The target was the TfoX N-terminal domain-containing protein from Clostridia.

Target sequence: MASSLEYVQHVAAQLSGAGAISYKKLFGEYGLWCGGTFFGTVENNQFYIKVTEAGHKHLPEAEPVAPHGGRPGMYLVEELDDREFLTALVLDTCSQLPEPPQPKQSVSKPSQPKSGKRIS

Starting nanobody, numbered sequentially along the chain: EVQLLESGGGEVQPGGSLRLSCAASGFTDETLYMSWYRQAPGKQREWVSVISEAGGISYAESVKGRFTISRDNAKNTLYLQMSSLRAEDTAVYYCAKVTLLRSRTTRRYWGQGTLVTVKP

Predicted structure:
Amino acid sequence: MASSLEYVQHVAAQLSGAGAISYKKLFGEYGLWCGGTFFGTVENNQFYIKVTEAGHKHLPEAEPVAPHGGRPGMYLVEELDDREFLTALVLDTCSQLPEPPQPKQSVSKPSQPKSGKRIS
Amino acid sequence: EVQLLESGGGEVQPGGSLRLSCAASGFTDETLYMSWYRQAPGKQREWVSVISEAGGISYAESVKGRFTISRDNAKNTLYLQMSSLRAEDTAVYYCAKVTLLRSRTTRRYWGQGTLVTVKP
Repeated sequence: MASSLEYVQHVAAQLSGAGAISYKKLFGEYGLWCGGTFFGTVENNQFYIKVTEAGHKHLPEAEPVAPHGGRPGMYLVEELDDREFLTALVLDTCSQLPEPPQPKQSVSKPSQPKSGKRIS
Repeated sequence: EVQLLESGGGEVQPGGSLRLSCAASGFTDETLYMSWYRQAPGKQREWVSVISEAGGISYAESVKGRFTISRDNAKNTLYLQMSSLRAEDTAVYYCAKVTLLRSRTTRRYWGQGTLVTVKP
């Protein structure tokens, strides 16, 4: 366990310009979604964003890292105070990521209320 | 040298529309994103909208659904289409541009502003 809920909440707030930011605990750390697109993680109280060409322009000196091991696929993002920068970074990164599929709605299932949280 | 020049401000009635333009000239560094800000009398400058180089767009909650940011890359011009204007939208509107310098740092540029007055 290496990430606090308070830190994740702060990161999500700083990213909120990019859209509906949600987070979910994954294997002791946190995953981050924007409008259903998984774009990053919070691990050891550090924000990591998935590597994309569009995102790289905002992080030109970043080196890909592997916070969980394996093949490097994330950038460490150290700047958390510049919300406009973060917004542009997340939007551009997400533009090159596949949206995770939502279960297809059947015509027989009711819609969820608009006022509730939509992520489990 | 480099210049951002806003135009299109003026007086409108509540519910009216205006289109602001921001012509960019003299820039040779790579653009990361462009934004609109506004400053009402007696208030701090506040962010309104951003469009990233990859085309990601975000709005402040207070203007969502009423304002539309867009750009014409061939003309190096940023736009803000404002509709359903309210008295609280009265402000000087500023264009901003953030570039990536060859030193791998970023630089923000501001225009001079254009006044939008929504009559009470």

All structures and outcomes here were predicted rather than measured, and may not reflect real binding.

In the first trial, G56->H was predicted to disfavour interaction with the target. The glycine, in CDR2, had only grazed target L91 and D92. Histidine rested against L91, while binder S35 and V50 picked up packing with target E84 and T87, respectively. The extra contact brought no benefit, perhaps because a polar imidazole was a poor partner for a leucine side chain. The starting design remained the parent.

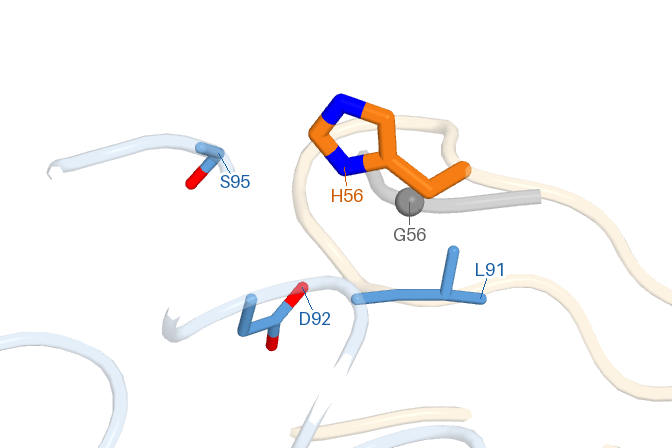
G56->H beside target L91, D92 and S95, with the old side chain in gray, the new one in orange and target residues in blue. The close-ups each come from a single predicted structure, whose polar contacts are dashed; only those that persist from model to model count as bonds in the text.

The predicted effect of L32->I/S52->T on binding was favourable, and this variant became the parent. In CDR1, isoleucine lay against target K57 and H58, as leucine had. In CDR2, threonine kept the serine's hydrogen bond to target D92 and added packing against that residue and target A88, as one might expect from an extra methyl group. CDR3 also adjusted: binder T106 took over from R104 against target P60, and binder T105 met target E61. The methyl offered an attractive explanation, but neither replacement was tested alone.

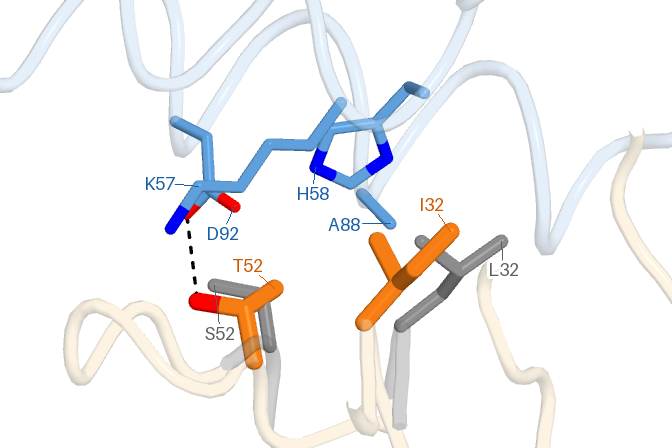
L32->I/S52->T with target K57, H58, A88 and D92.

When V50->T was tried, modelled binding dropped sharply. This CDR2 valine had sat at the edge of contact with E84, T87, A88 and L91 on a target helix. Threonine stayed near only E84 and A88, and binder S58 lost its hydrogen bond to the backbone of target G17. Since the two side chains are nearly the same shape, the likely cost was placing a hydroxyl where a methyl had been, with no target hydrogen bond in return.

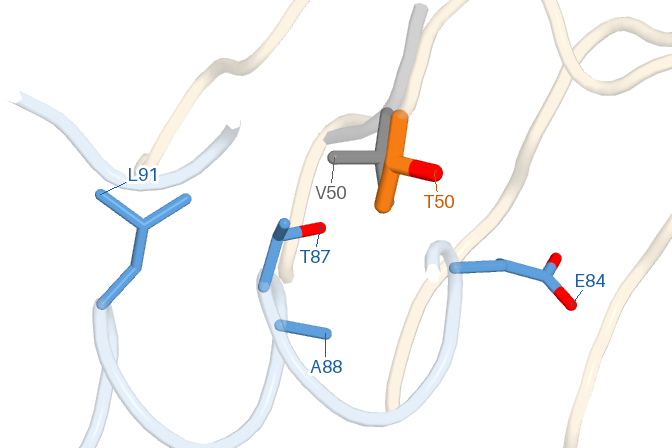
V50->T facing target E84, T87, A88 and L91.

Introduced into the parent, I32->D produced a loss in predicted binding. Aspartate hydrogen-bonded to target H58 and still lay against it, but gave up the isoleucine's packing with target K57 and formed no salt bridge to that lysine. Elsewhere, the binder's T31 backbone bonded to target K57 and its V50 met target E84, while its T105 and T106 came away from target E61 and P60. The new polar contacts apparently did not repay the lost packing.

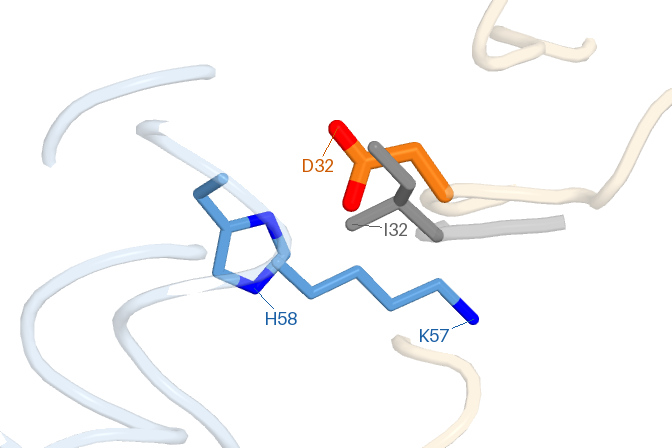
I32->D next to target K57 and H58.

The binder bearing I32->L/R108->D underperformed the parent in the prediction. R108, in CDR3, had formed salt bridges with target D82 and E84, whereas aspartate found no lasting contact. Leucine at binder position 32 kept target K57 but not H58, and binder T105 and T106 again lost their packing. Reversing a charge beside an acidic patch seemed the likelier cause, although the leucine may have contributed.

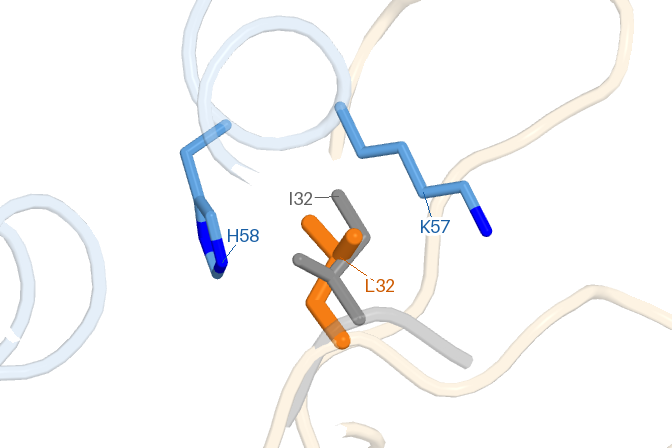
The I32->L replacement with target K57 and H58.

For T52->H/A54->R, predicted affinity was far down. In the parent's CDR2, T52 had fitted against target A88 and D92 and hydrogen-bonded to the latter, while binder A54 had just brushed target D92 and S95. The variant could not be placed reliably on the target, so there were no new contacts to interpret. Much larger side chains may have crowded the helix, but either replacement could have been responsible.

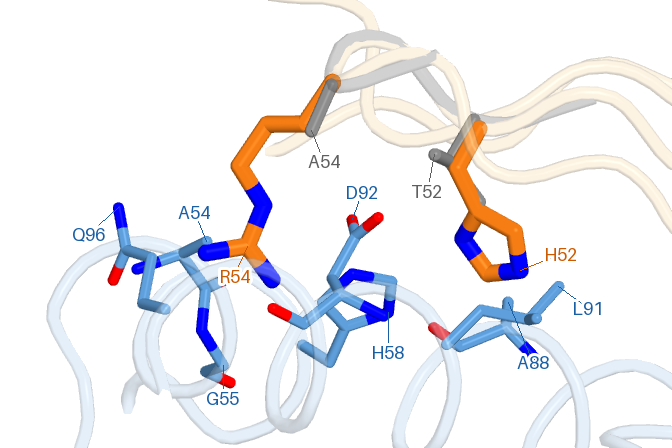
T52->H/A54->R laid onto the parent's pose, near target H58, A88, L91, D92 and Q96.

With V50->I/R104->Y, interaction was predicted to be strongly disfavoured. Isoleucine kept the valine's marginal contact with target E84, T87, A88 and L91. In CDR3, tyrosine settled onto target P60, which the arginine had only skimmed. Meanwhile, binder framework residue W47 lost its packing with target E84, and binder T105 and T106 lost theirs with target E61 and P60. The damage may therefore have come through disturbed neighbours, with neither replacement clearly to blame.

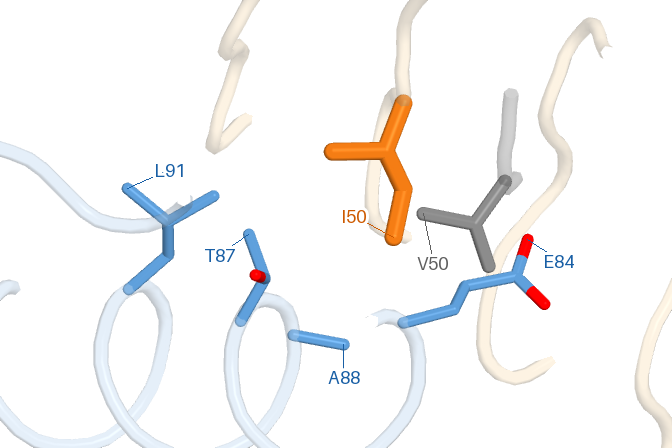
V50->I among target E84, T87, A88 and L91.

The computed effect of Y33->N/V50->L was essentially nil, and the parent was kept. The CDR1 tyrosine had spread across target H58, E84 and A88, and asparagine exchanged that packing for a hydrogen bond to E84. Leucine at binder position 50 made firm contact with target E84, T87 and A88, where valine had hardly reached. One replacement may have compensated for the other, or each may have been harmless by itself.

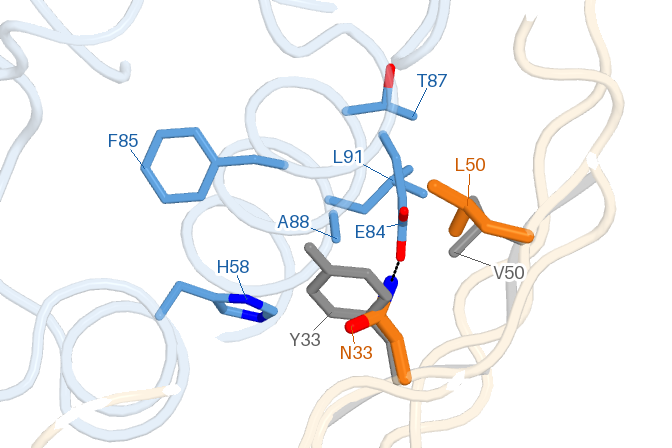
Y33->N/V50->L with target H58, E84, F85, T87, A88 and L91.

The next trial was V50->E/R108->H, and binding fell steeply in the model. No dependable bound arrangement emerged. Judging from the parent, glutamate at binder position 50 would have brought a negative charge close to target E84, while the shorter, mostly neutral histidine would have struggled to replace the arginine's salt bridges to target D82 and E84. Both were plausible penalties at this acidic patch.

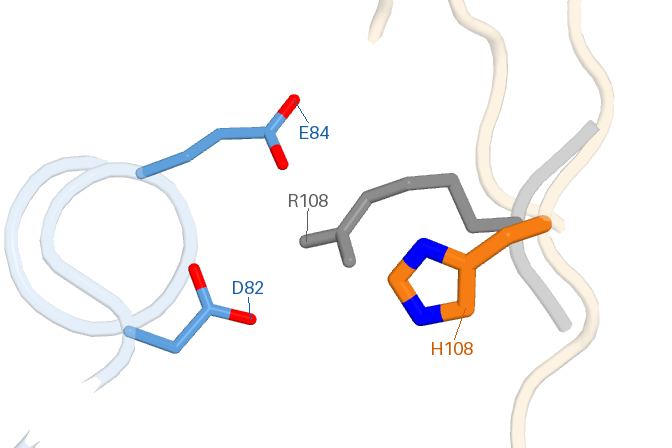
R108->H laid onto the parent's pose, beside target D82 and E84.

Placed in the parent, I57->W produced no net change in predicted binding and was not retained. This CDR2 isoleucine had made only glancing contact with target L91, and tryptophan did no more despite its size. The side chain presumably had room without having much target surface to cover.

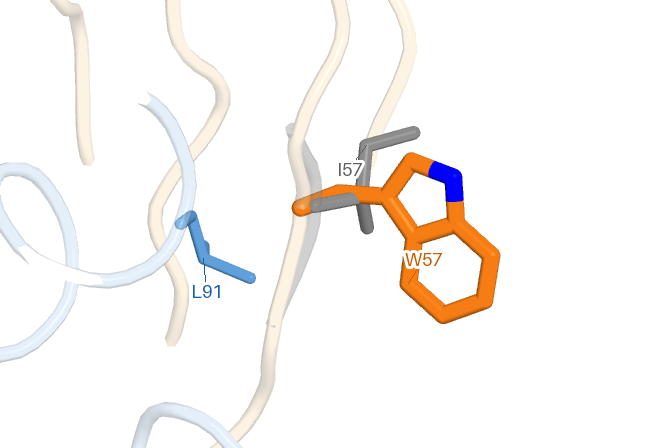
Binder I57->W near target L91.

The binder carrying R104->V was predicted to perform like the parent, which stayed in place. Arginine and valine alike lay at the fringe of target P60 and E61. Binder L100 gained packing with target K57, while binder T105 lost it with target E61. The arginine had formed no salt bridge to that glutamate, which may explain why its charge was dispensable.

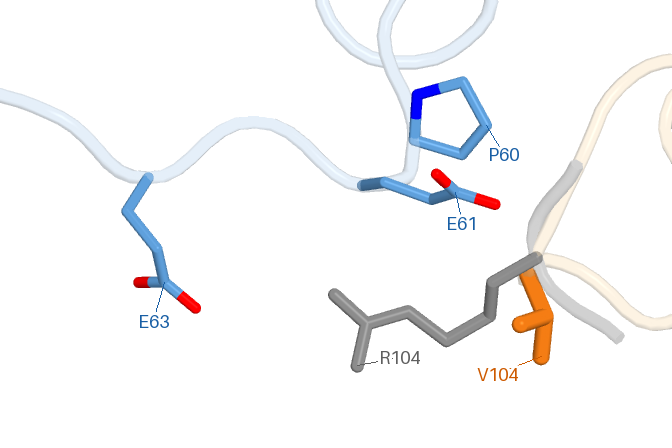
R104->V alongside target P60, E61 and E63.

Computed affinity went down heavily with T52->Y/R104->V. The model found no convincing placement for this variant, leaving its contacts unknown. Because R104->V alone had been neutral, suspicion fell on the tyrosine. Threonine had supplied both a hydrogen bond to target D92 and a close fit against target A88, and a large ring probably could not occupy the same space, consistent with the earlier variant carrying histidine there.

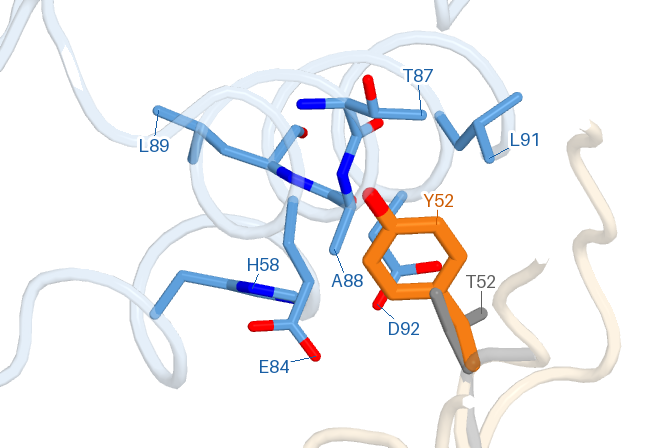
T52->Y laid onto the parent's pose, with target residues including H58, A88, L91 and D92.

Under I57->F, the predicted interaction was unaffected, so the parent stood. Phenylalanine, like isoleucine, scarcely reached target L91. Binder W47 and V50 gained packing with target G17 and T87, respectively, without evident benefit. Together with the tryptophan result, this suggested that binder position 57 tolerated aromatic bulk but made little use of it.

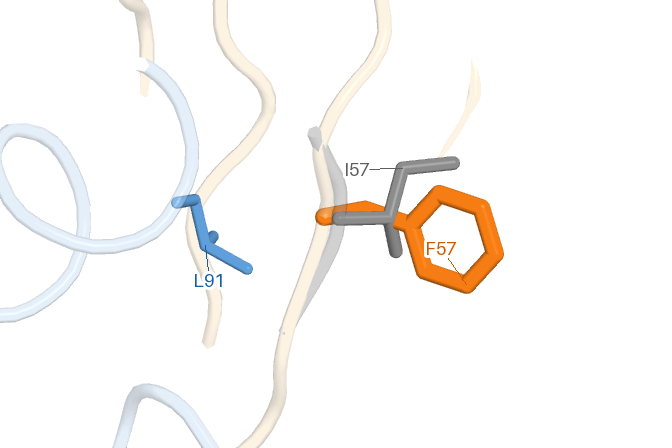
Binder I57->F near target L91.

G56->L had a favourable effect on predicted binding and was carried forward into the new parent. Where glycine had offered almost nothing to target L91, leucine packed against it, and no other contact change stood out. Histidine had reached the same residue yet fared worse than glycine, so filling the space was not enough. The likely advantage was an aliphatic side chain covering a hydrophobic spot on the helix without burying polar atoms.

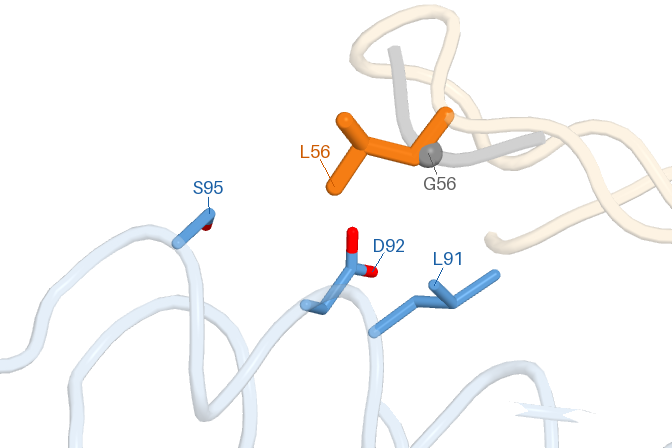
G56->L with target L91, D92 and S95.

On trying E30->Q/V50->Y, modelled binding dropped a long way, and the binder's position on the target became uncertain. In the parent, E30 of CDR1 had lain along target K57 and formed a salt bridge that neutral glutamine could not reproduce. Tyrosine at binder position 50 would also have needed far more room than valine beside target E84, T87 and A88. Lost charge pairing, crowding or both could have accounted for the result.

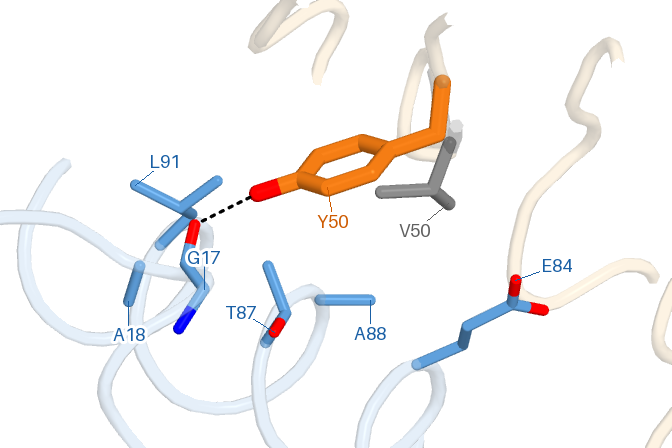
V50->Y with target G17, A18, E84, T87, A88 and L91.

Introducing L56->F/L100->F into the parent produced a loss in expected binding. Binder F56 retained target L91 and added S95, while F100 in CDR3 retained target P60 and added K57. Binder I32 also gained packing against that lysine. The contacts thus grew and did not explain the loss, nor could it be assigned to one ring.

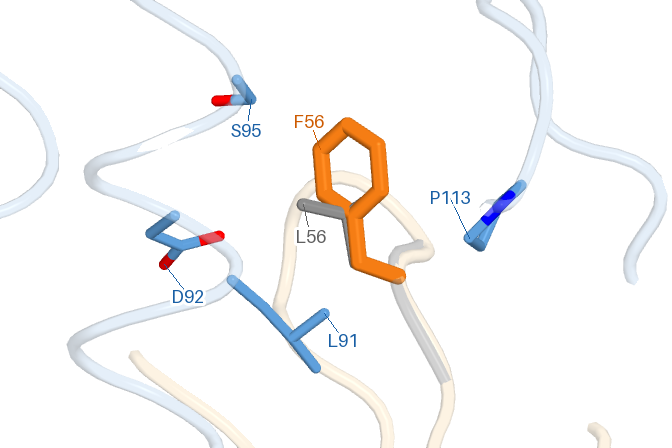
L56->F with the parent laid onto the variant's pose, near target L91, D92, S95 and P113.

The binder with Y33->S roughly matched the parent in the prediction and was not taken further. Serine gave up the ring's packing against target H58, E84 and A88 and hydrogen-bonded to E84, much as asparagine had. Binder W47 and V50 gained contact with target G17 and E84, respectively, while binder E30 lost its packing with target K57. A small polar residue could apparently stand in for the tyrosine even without leucine at position 50.

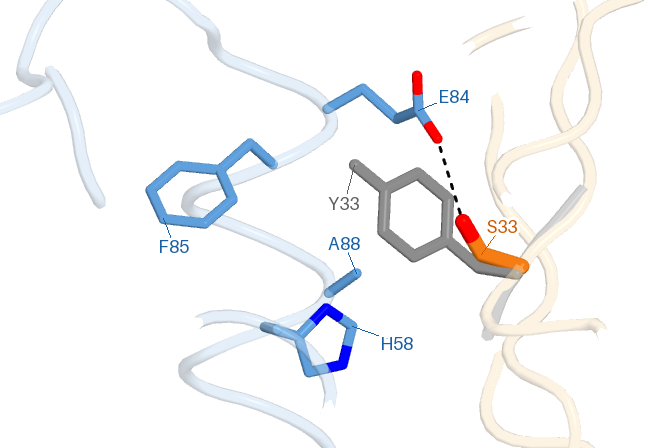
Y33->S beside target H58, E84, F85 and A88.

Predicted affinity was markedly lower for S58->Q/V98->W. The CDR2 serine had hydrogen-bonded to the backbone of target G17. The longer glutamine bonded to the backbone of target A18 instead and lay against target A18, T87 and L91. In CDR3, valine had only approached target E84, and tryptophan remained loosely beside target D82 and E84. Binder I32 gained packing with target K57. These contacts gave no clear reason for so large a loss, though the shifted hydrogen bond and a bulky ring near the acidic patch were both candidates.

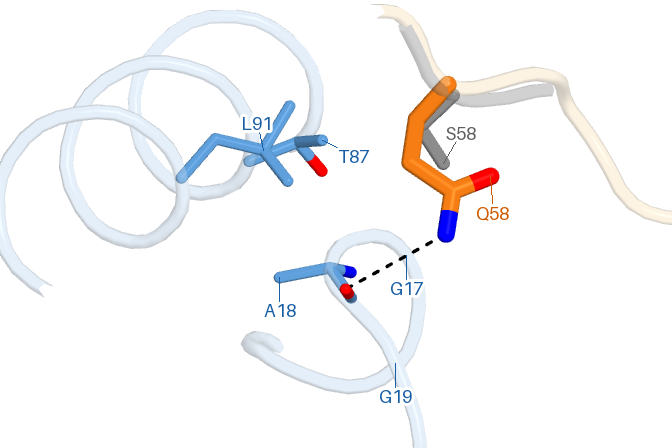
S58->Q with target G17, A18, G19, T87 and L91.

With T105->M, interaction was predicted to be about unchanged, and the parent was retained. The CDR3 threonine had rested on target E61, whereas methionine only brushed target P60 and E61. That particular contact with the target loop seemed to matter little.

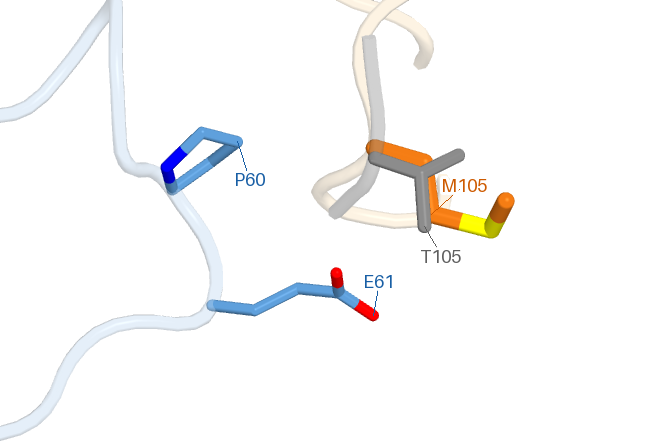
T105->M next to target P60 and E61.

The best design of the series carried L32->I/S52->T/G56->L and was predicted to bind far better than the starting nanobody, with a confidently modelled interface.

Final sequence: EVQLLESGGGEVQPGGSLRLSCAASGFTDETIYMSWYRQAPGKQREWVSVITEAGLISYAESVKGRFTISRDNAKNTLYLQMSSLRAEDTAVYYCAKVTLLRSRTTRRYWGQGTLVTVKP

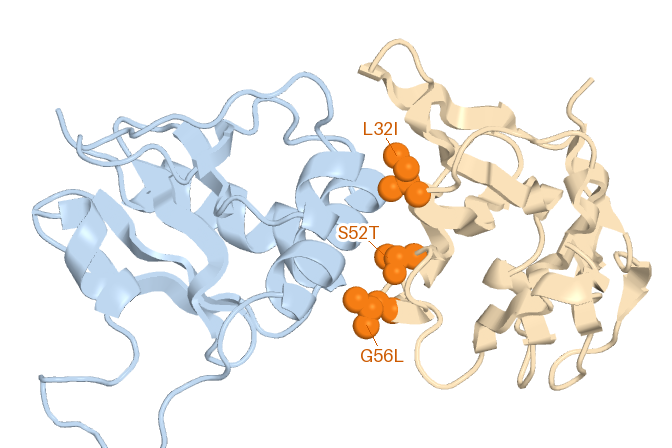
The whole final complex, with the target in pale blue, the binder in pale orange and the side chains that differ from the start as orange spheres.

Overall, the predictions favoured a binder that followed the changing chemistry along the target helix from E84 to D92. At the acidic end, target E84 took hydrogen bonds from binder S35 and Y37 and packing from Y33 and W47, while a positive R108 on the binder paired with both target D82 and E84. Further along, the preferred design placed a small hydroxyl-bearing threonine at binder position 52 against target A88 and D92, and an aliphatic leucine at 56 against target L91, the only gain traced to a single replacement. On the flanks, it kept a short serine at 58 for the backbone of target G17, an acidic E30 for target K57, a hydrophobic I32 for target H58, and L100 and T106 against target P60.

The predictions argued against histidine at binder position 56, aspartate at 32 and threonine at 50. With less certainty, since the replacements came in pairs, they also argued against rings at 52, removing the positive charge at 108, and enlarging 56 with 100 or 58 with 98. Position 50 was safest as valine, with only the leucine-containing variant holding level. Binder position 33 accepted small hydrogen-bonding residues, and 57, 104 and 105 each tolerated the single replacements tried without benefit. Added bulk and added contact were by themselves poor guides to predicted binding on this target.